Designing a nanobody against the chaperone NapD

The target is NapD from Alphaproteobacteria: MLNICGCLVHTMPEMTDSVIAAINEIEGGEVHAQEDGRIVVTVEDTETQRASEQIMDMHQIPGVLTVTLTYHHFEEMGASAPNLDQPTH

The starting nanobody, numbered sequentially rather than by an antibody scheme, is: QVQLVESGGGMVQPGGSLRLSCAASGFKFSHNGMSWVRRAPGKGPEWVSYISSSGKRTLYADSVKGRFTISRDNAKNTLYLQMNSLKPEDTALYYCARNSLDPGTYDYWGQGTQVTVSS

Modelled complex:
């Protein structure tokens, strides 16, 4: 079985909501986070569609400028201490 | 502005249960993955659990698997952590955290809610 792939979807910022809605229709795709037209997406193989095919489909979504594969092991979320230097309230 | 407010902490005996809640505002909650992070006395922060934006993917630290369940209600902008079979080592300040673009990093978190497990 393939591991979960991460990718960065760049979109026109005003198209973010519609692009996320389209990504949510992709069976193995899941939005992790978004900011200013940058959407980090995880993709996994499904019984009907390989992750690579799903990534190619993301290129076809109106408003998407680029789709770049990124190396992020989501299994490693607990491997390093959380960064708490960011501001809170 | 982004706000995350944790609640539901308290004192409980070993083996007990608690349910934490996190009220989110100031952003589109359904567009972000969320995590619970805890800080035990005398220790650094420890990631506890993650849930994806739609809720279909969940991840847990080994120390809590089978005992804790993360969930979210995107209609109510609320993140939850159901904690069962609590142990003294679960004693910590629990934070609701919004994941940033890099997995395992956070751009906002609340003030935390205290969970104390002792006999």
């Amino acid at each position: 079985m393939l591991n979960i792939c991460g990718c960065l979807v760049h979109t026109m910022p005003e198209m973010t909501d519609s692009v996320i809605a389209a990504i949510n229709e992709i069976e193995g795709g899941e939005v992790h986070a978004q900011e200013d037209g940058r959407i980090v997406v995880t993709v996994e193989d499904t019984e009907t569609q390989r992750a690579s095919e799903q990534i190619m489909d993301m290129h076809q979504i109106p408003g998407v400028l680029t789709v770049t594969l990124t190396y992020h092991h989501f299994e490693e979320m607990g491997a390093s201490a959380p960064n708490l230097d960011q501001p809170t309230h | 502005q982004v706000q995350l407010v944790e609640s539901g902490g308290g004192m409980v005996q070993p083996g007990g249960s608690l349910r934490l809640s996190c009220a989110a505002s100031g952003f589109k909650f359904s567009h972000n993955g969320m995590s619970w992070v805890r800080r035990a006395p005398g220790k650094g922060p420890e990631w506890v659990s993650y849930i994806s934006s739609s809720g279909k993917r969940t991840l847990y630290a080994d120390s809590v698997k089978g005992r804790f369940t993360i969930s979210r209600d995107n209609a109510k902008n609320t993140l939850y952590l159901q904690m069962n079979s609590l142990k003294p080592e679960d004693t910590a300040l629990y934070y609701c955290a919004r994941n940033s673009l890099d997995p395992g990093t956070y751009d906002y978190w609340g003030q935390g809610t205290q969970v104390t497990v002792s006999s």

All structures and outcomes described here are computed predictions that have not been checked by experiment.

1. Does tyrosine in place of the binder's His31 reduce binding to the target? No, predicted binding holds. In CDR1, His31 rests against the target's Asp17 and Ile20. Tyrosine keeps the Ile20 contact, hydrogen-bonds to Asp17 and reaches Gln34, to no evident advantage. The starting design remains the parent, the best design so far, on which each step builds.

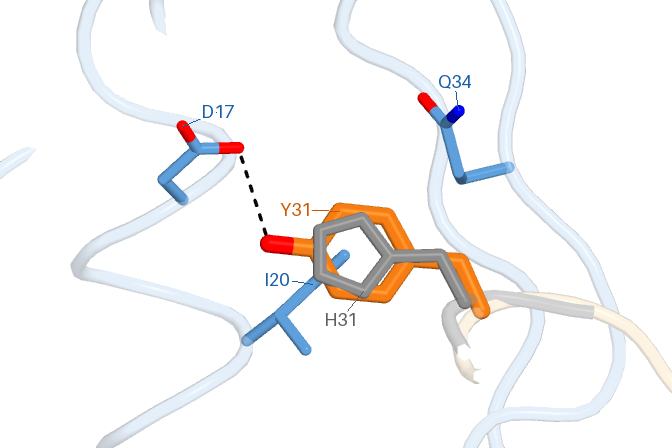
Tyrosine in place of His31, with the old side chain gray, the new one orange, and the target's Asp17, Ile20 and Gln34 blue. Throughout, dashed lines are the polar contacts of just the one model drawn; the text counts only contacts that most of the models share.

2. What is the impact of asparagine in place of Lys28, together with lysine in place of His31? Predicted binding strength decreases. Both CDR1 residues touch the target's Asp17 in the parent, Lys28 through a salt bridge. The variant cannot be placed reliably on the target. Losing that bridge may be responsible, but the two mutations cannot be judged separately, and both are dropped.

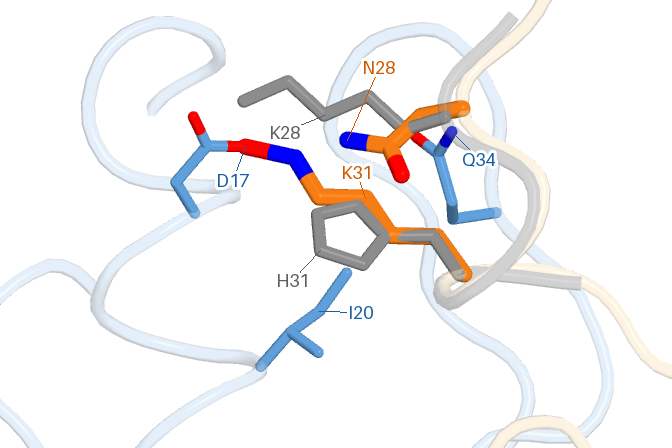
Asparagine in place of Lys28 and lysine in place of His31, near the target's Asp17, Ile20 and Gln34.

3. Suppose histidine goes in place of Gly33: what happens to binding? It is predicted to decrease. The backbone of this CDR1 glycine hydrogen-bonds to the backbone of the target's His32. With histidine, no dependable binding arrangement emerges, perhaps because a ring is too bulky where the chains run so close. The parent stands.

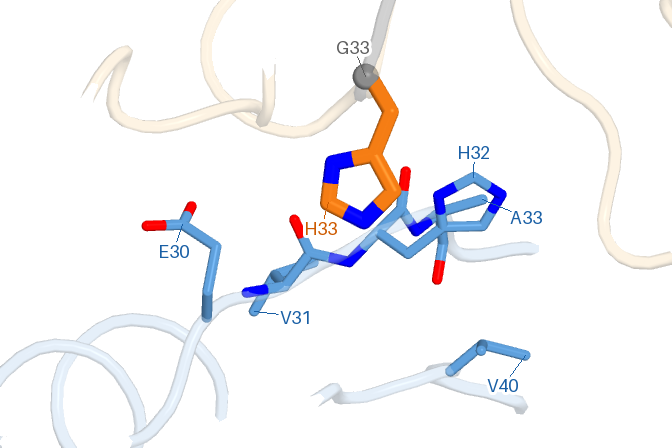
Histidine in place of Gly33, overlaid on the parent's pose near the target's Val31, His32 and Ala33.

4. Are arginine in place of Ser53 and glutamine in place of Asp107 likely to make the binder stickier? No, it is predicted to be less sticky. Ser53 in CDR2 hydrogen-bonds to the target's Glu30 and Val31 backbone, whereas Asp107 in CDR3 has no lasting contact. The variant's position is uncertain. Losing the closely fitted serine is the likelier cause, though it is not isolated, and neither mutation is kept.

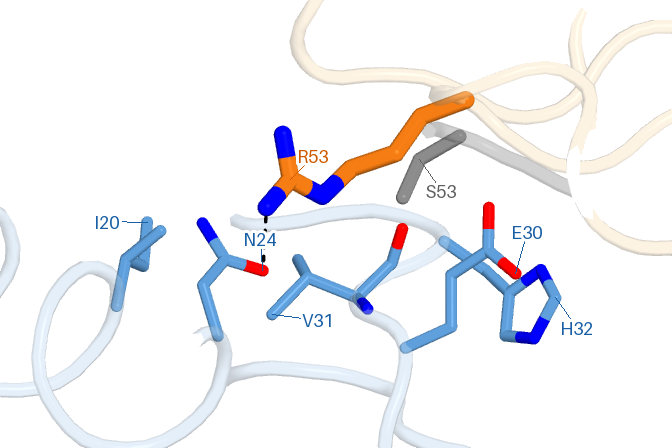
Arginine in place of Ser53, near the target's Asn24, Glu30 and Val31.

5. Is the variant with glycine in place of Ser100 predicted to be the better binder? No, it is predicted to be comparable. This CDR3 position bonds to the target's His32 through its backbone, as glycine still does, so the side chain seems dispensable. The binder's Tyr108 gains a contact with the target's His89, but the parent stays.

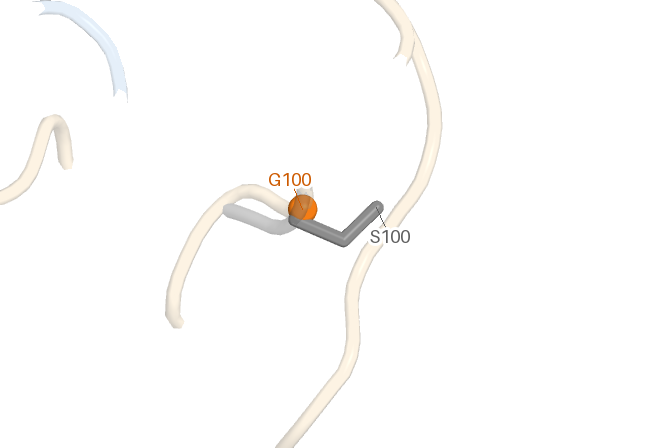
Glycine in place of Ser100, with no target residue near enough to be drawn.

6. Do arginine in place of Ser53 and phenylalanine in place of Gly104 reduce binding? Yes, they are predicted to reduce it. Gly104 in CDR3 only grazes the target's Met77 and Pro82, while Ser53 holds its Glu30 and Val31. No trustworthy complex emerges. A second setback involving Arg53 casts suspicion on it, although the bulky phenylalanine may contribute. Both are discarded.

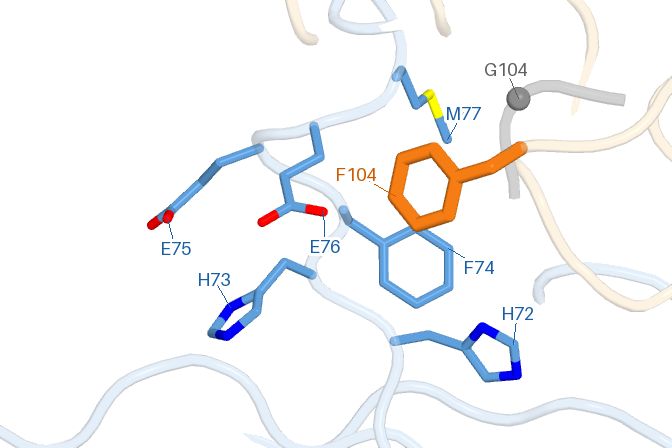
Phenylalanine in place of Gly104, overlaid on the parent's pose near the target's His72, Phe74 and Met77.

7. How do tyrosine in place of His31 and tryptophan in place of Asn32 affect binding strength? It is predicted to decrease. The binder's Asn32 lightly brushes the target's His32, Ala33 and Gln34, and the variant has no reliable placement to compare. Since Tyr31 alone is tolerated, tryptophan probably fits poorly here, either by itself or beside that tyrosine. The parent is unchanged.

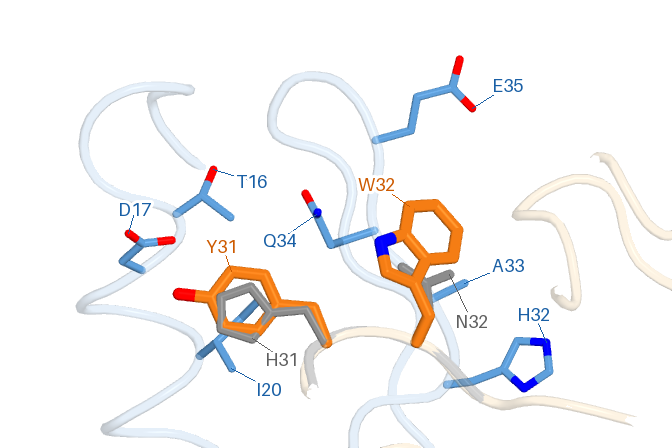
Tyrosine in place of His31 and tryptophan in place of Asn32, overlaid on the parent's pose near the target's Asp17, Ile20, Ala33 and Gln34.

8. With tyrosine in place of Asn32 and serine in place of Gly33, what happens to binding? Predicted binding increases. Where asparagine scarcely made contact, Tyr32 lies against the target's Ala33 and Gln34 and hydrogen-bonds to the Gln34 backbone. Ser33 keeps the backbone pairing with the target's His32 and adds bonds to that residue's backbone and side chain. The binder's His31 loses touch with the target's Asp17. A fuller grip on the target strand plausibly outweighs that loss, though neither mutation earns the credit alone. This variant becomes the parent.

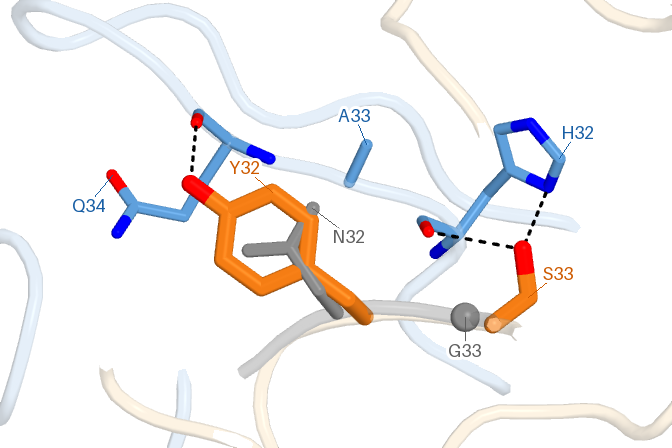
Tyrosine in place of Asn32 and serine in place of Gly33, beside the target's His32, Ala33 and Gln34.

9. Are serine in place of Asn99 and isoleucine in place of Leu101 likely to make the binder stickier? Yes, it is predicted to be stickier. Both CDR3 positions keep their target partners: His32 for Ser99, and Ala33, Gln34, Glu35, Arg38 and Val40 for Ile101. The binder's His31 gains a hydrogen bond to the target's Gln34, while Ser33 loses one to the His32 backbone. These small shifts do not clearly explain the gain. Both mutations pass into the parent.

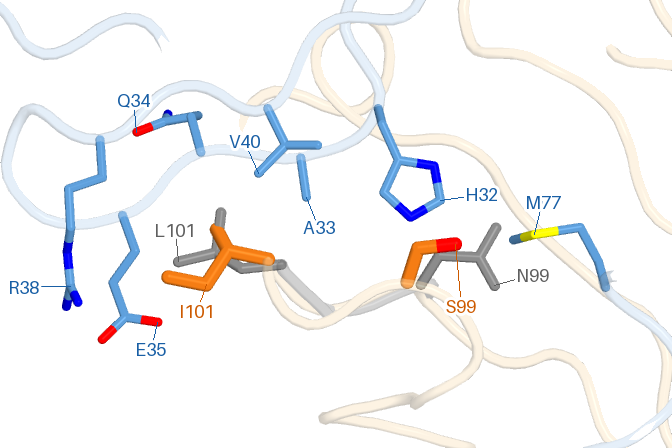
Serine in place of Asn99 and isoleucine in place of Leu101, near the target's His32, Gln34, Arg38 and Val40.

10. Is the variant with tyrosine in place of Arg57 and leucine in place of Pro103 predicted to be the better binder? No, it is predicted to be worse. In CDR2, Tyr57 trades the target's Ile4 for Leu2, Glu30, Phe74 and a hydrogen bond to Glu44. In CDR3, Leu103 trades the target's Phe74 for His32, His72 and Met77. Losing arginine's charge or proline's rigidity may cost more than these contacts return. Neither mutation is kept.

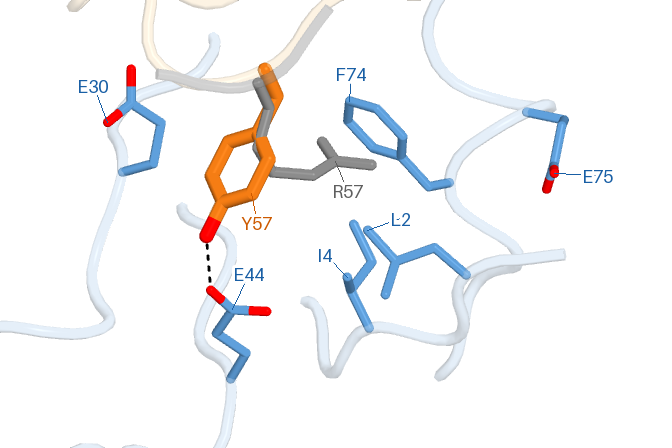
Tyrosine in place of Arg57, among the target's Leu2, Ile4, Glu30, Glu44 and Phe74.

11. Does leucine in place of Asp102 reduce binding? No, binding is expected to hold. Neither residue at this CDR3 position engages the target consistently, which probably explains why exchanging a charge for a hydrophobic group matters so little. The parent keeps Asp102.

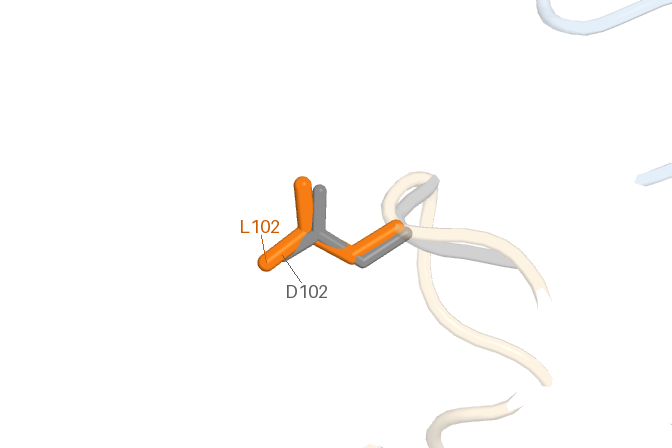
Leucine in place of Asp102, with no target residue close enough to show.

12. What is the impact of aspartate in place of Ser54? Predicted binding strength decreases sharply. Ser54 in CDR2 hydrogen-bonds to the target's Glu30 through both backbone and side chain. Aspartate loses these bonds and merely skims the target's Asn24, and the binder's Ser52 also loses its bond to Glu30. Repulsion between the two negative charges is the likely reason. New contacts from the binder's Tyr50 and Arg57 do not compensate, and Ser54 stays.

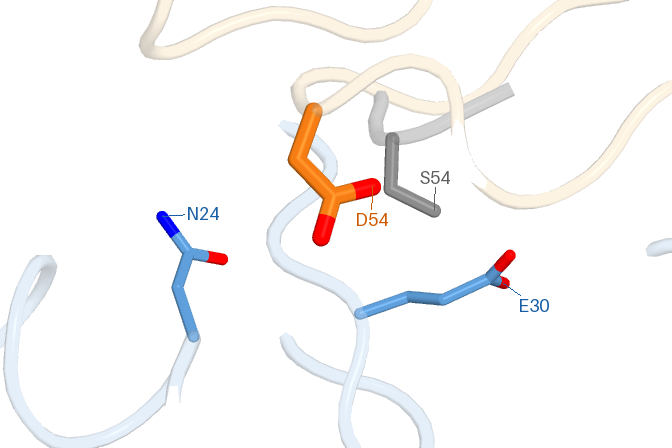
Aspartate in place of Ser54, near the target's Asn24 and Glu30.

13. If glycine goes in place of Arg57, what happens to binding? Modelled binding decreases. Arginine leans on the target's Ile4, whereas glycine makes no stable contact, and the binder's Leu59 shifts from the target's Glu75 to Leu2. Arginine's reach, and perhaps its positive charge near the target's glutamates, appears useful. The parent retains it.

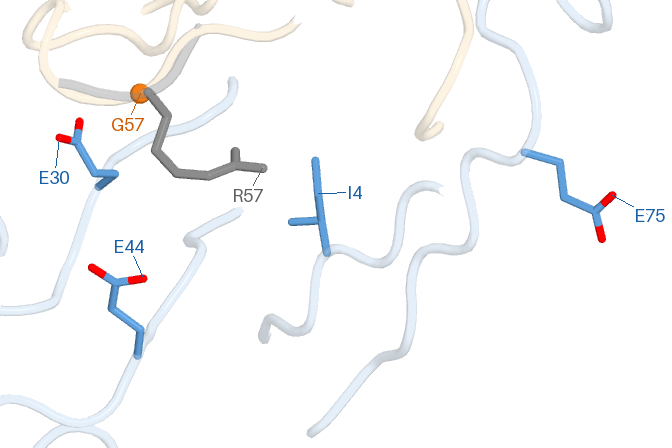
Glycine in place of Arg57, near the target's Ile4, Glu30, Glu44 and Glu75.

14. Is glycine in place of Ser52 likely to make the binder stickier? Yes, it is predicted to be stickier. This CDR2 position gives up a hydrogen bond to the target's Glu30 and now only brushes Glu30 and Val31. However, the binder's Ser33 regains its bond to the target's His32 backbone, and Tyr50 settles against His32 with a hydrogen bond. Removing the side chain may let these neighbors seat better. Gly52 joins the parent.

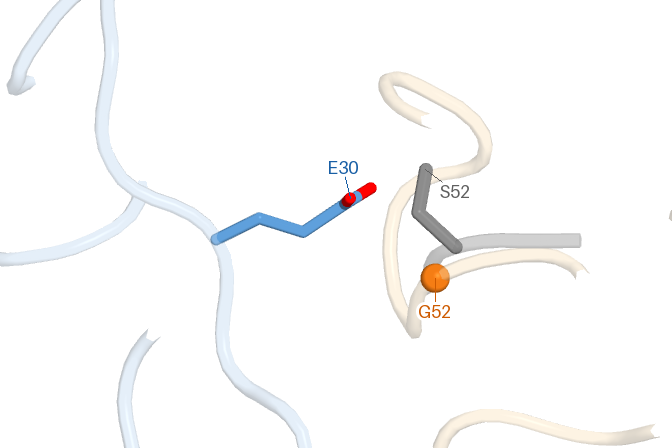
Glycine in place of Ser52, beside the target's Glu30.

15. Is the variant with alanine in place of Ser33 and leucine in place of Ile101 predicted to be the better binder? No, it is predicted to be comparable. Alanine loses serine's hydroxyl bonds to the target's His32 but preserves the backbone pairing and packing, and leucine touches the same residues as isoleucine. New bonds from the binder's His31 and Lys56 to the target backbone may offset the loss. The parent stands.

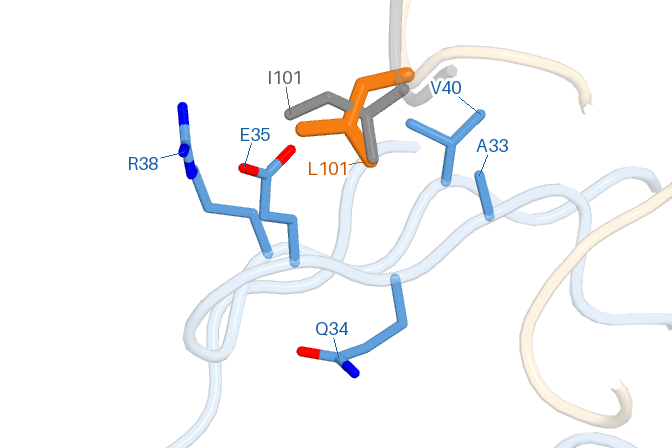
Leucine in place of Ile101, against the target's Ala33, Gln34, Glu35, Arg38 and Val40.

16. Do aspartate in place of Leu59 and leucine in place of Tyr108 reduce binding? No, predicted binding holds. In CDR2, Asp59 leaves the target's Phe74 for Leu2, bonding to its backbone. In CDR3, Leu108 loses tyrosine's contact with the target's Thr88, and some framework packing disappears too. The gains and losses seem to balance, and neither mutation is carried forward.

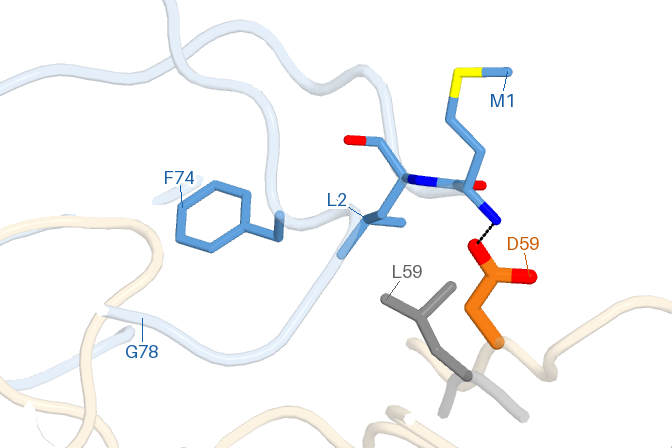
Aspartate in place of Leu59, near the target's Met1, Leu2, Phe74 and Gly78.

The best design overall comes from step 14 and is predicted to bind far better than the start. It carries Tyr32, Ser33, Gly52, Ser99 and Ile101: QVQLVESGGGMVQPGGSLRLSCAASGFKFSHYSMSWVRRAPGKGPEWVSYIGSSGKRTLYADSVKGRFTISRDNAKNTLYLQMNSLKPEDTALYYCARSSIDPGTYDYWGQGTQVTVSS

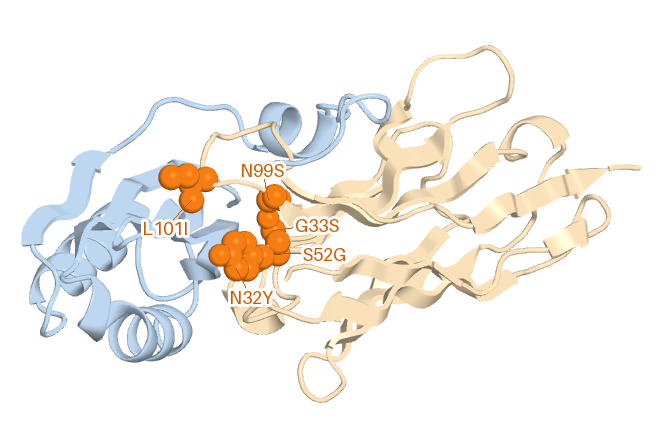
The whole final complex, with the target pale blue, the binder pale orange, and side chains that differ from the start as orange spheres.

The predictions favor a binder that grips the target's strand from Glu30 to Glu35. In CDR1, that means Tyr32 paired with a small residue at 33 whose backbone bonds to the target's His32. In CDR2, they favor glycine at 52, small hydrogen-bonding serines at 53 and 54 facing the target's Val31 and Glu30, and Arg57, which ends up salt-bridged to the target's Glu44. In CDR3, they favor Ser99 together with a branched hydrophobic residue at 101. Around this core, the binder's Lys28 pairs with the target's Asp17, while framework residues Val37, Pro45, Trp47 and Trp109, never varied here, cover the target's C-terminal stretch.

Above all, the predictions argue against a negative charge at binder position 54. They also disfavor histidine at 33 and glycine at 57 and, less certainly because these occur only in pairs of mutations, arginine at 53, tryptophan at 32 and the loss of Lys28.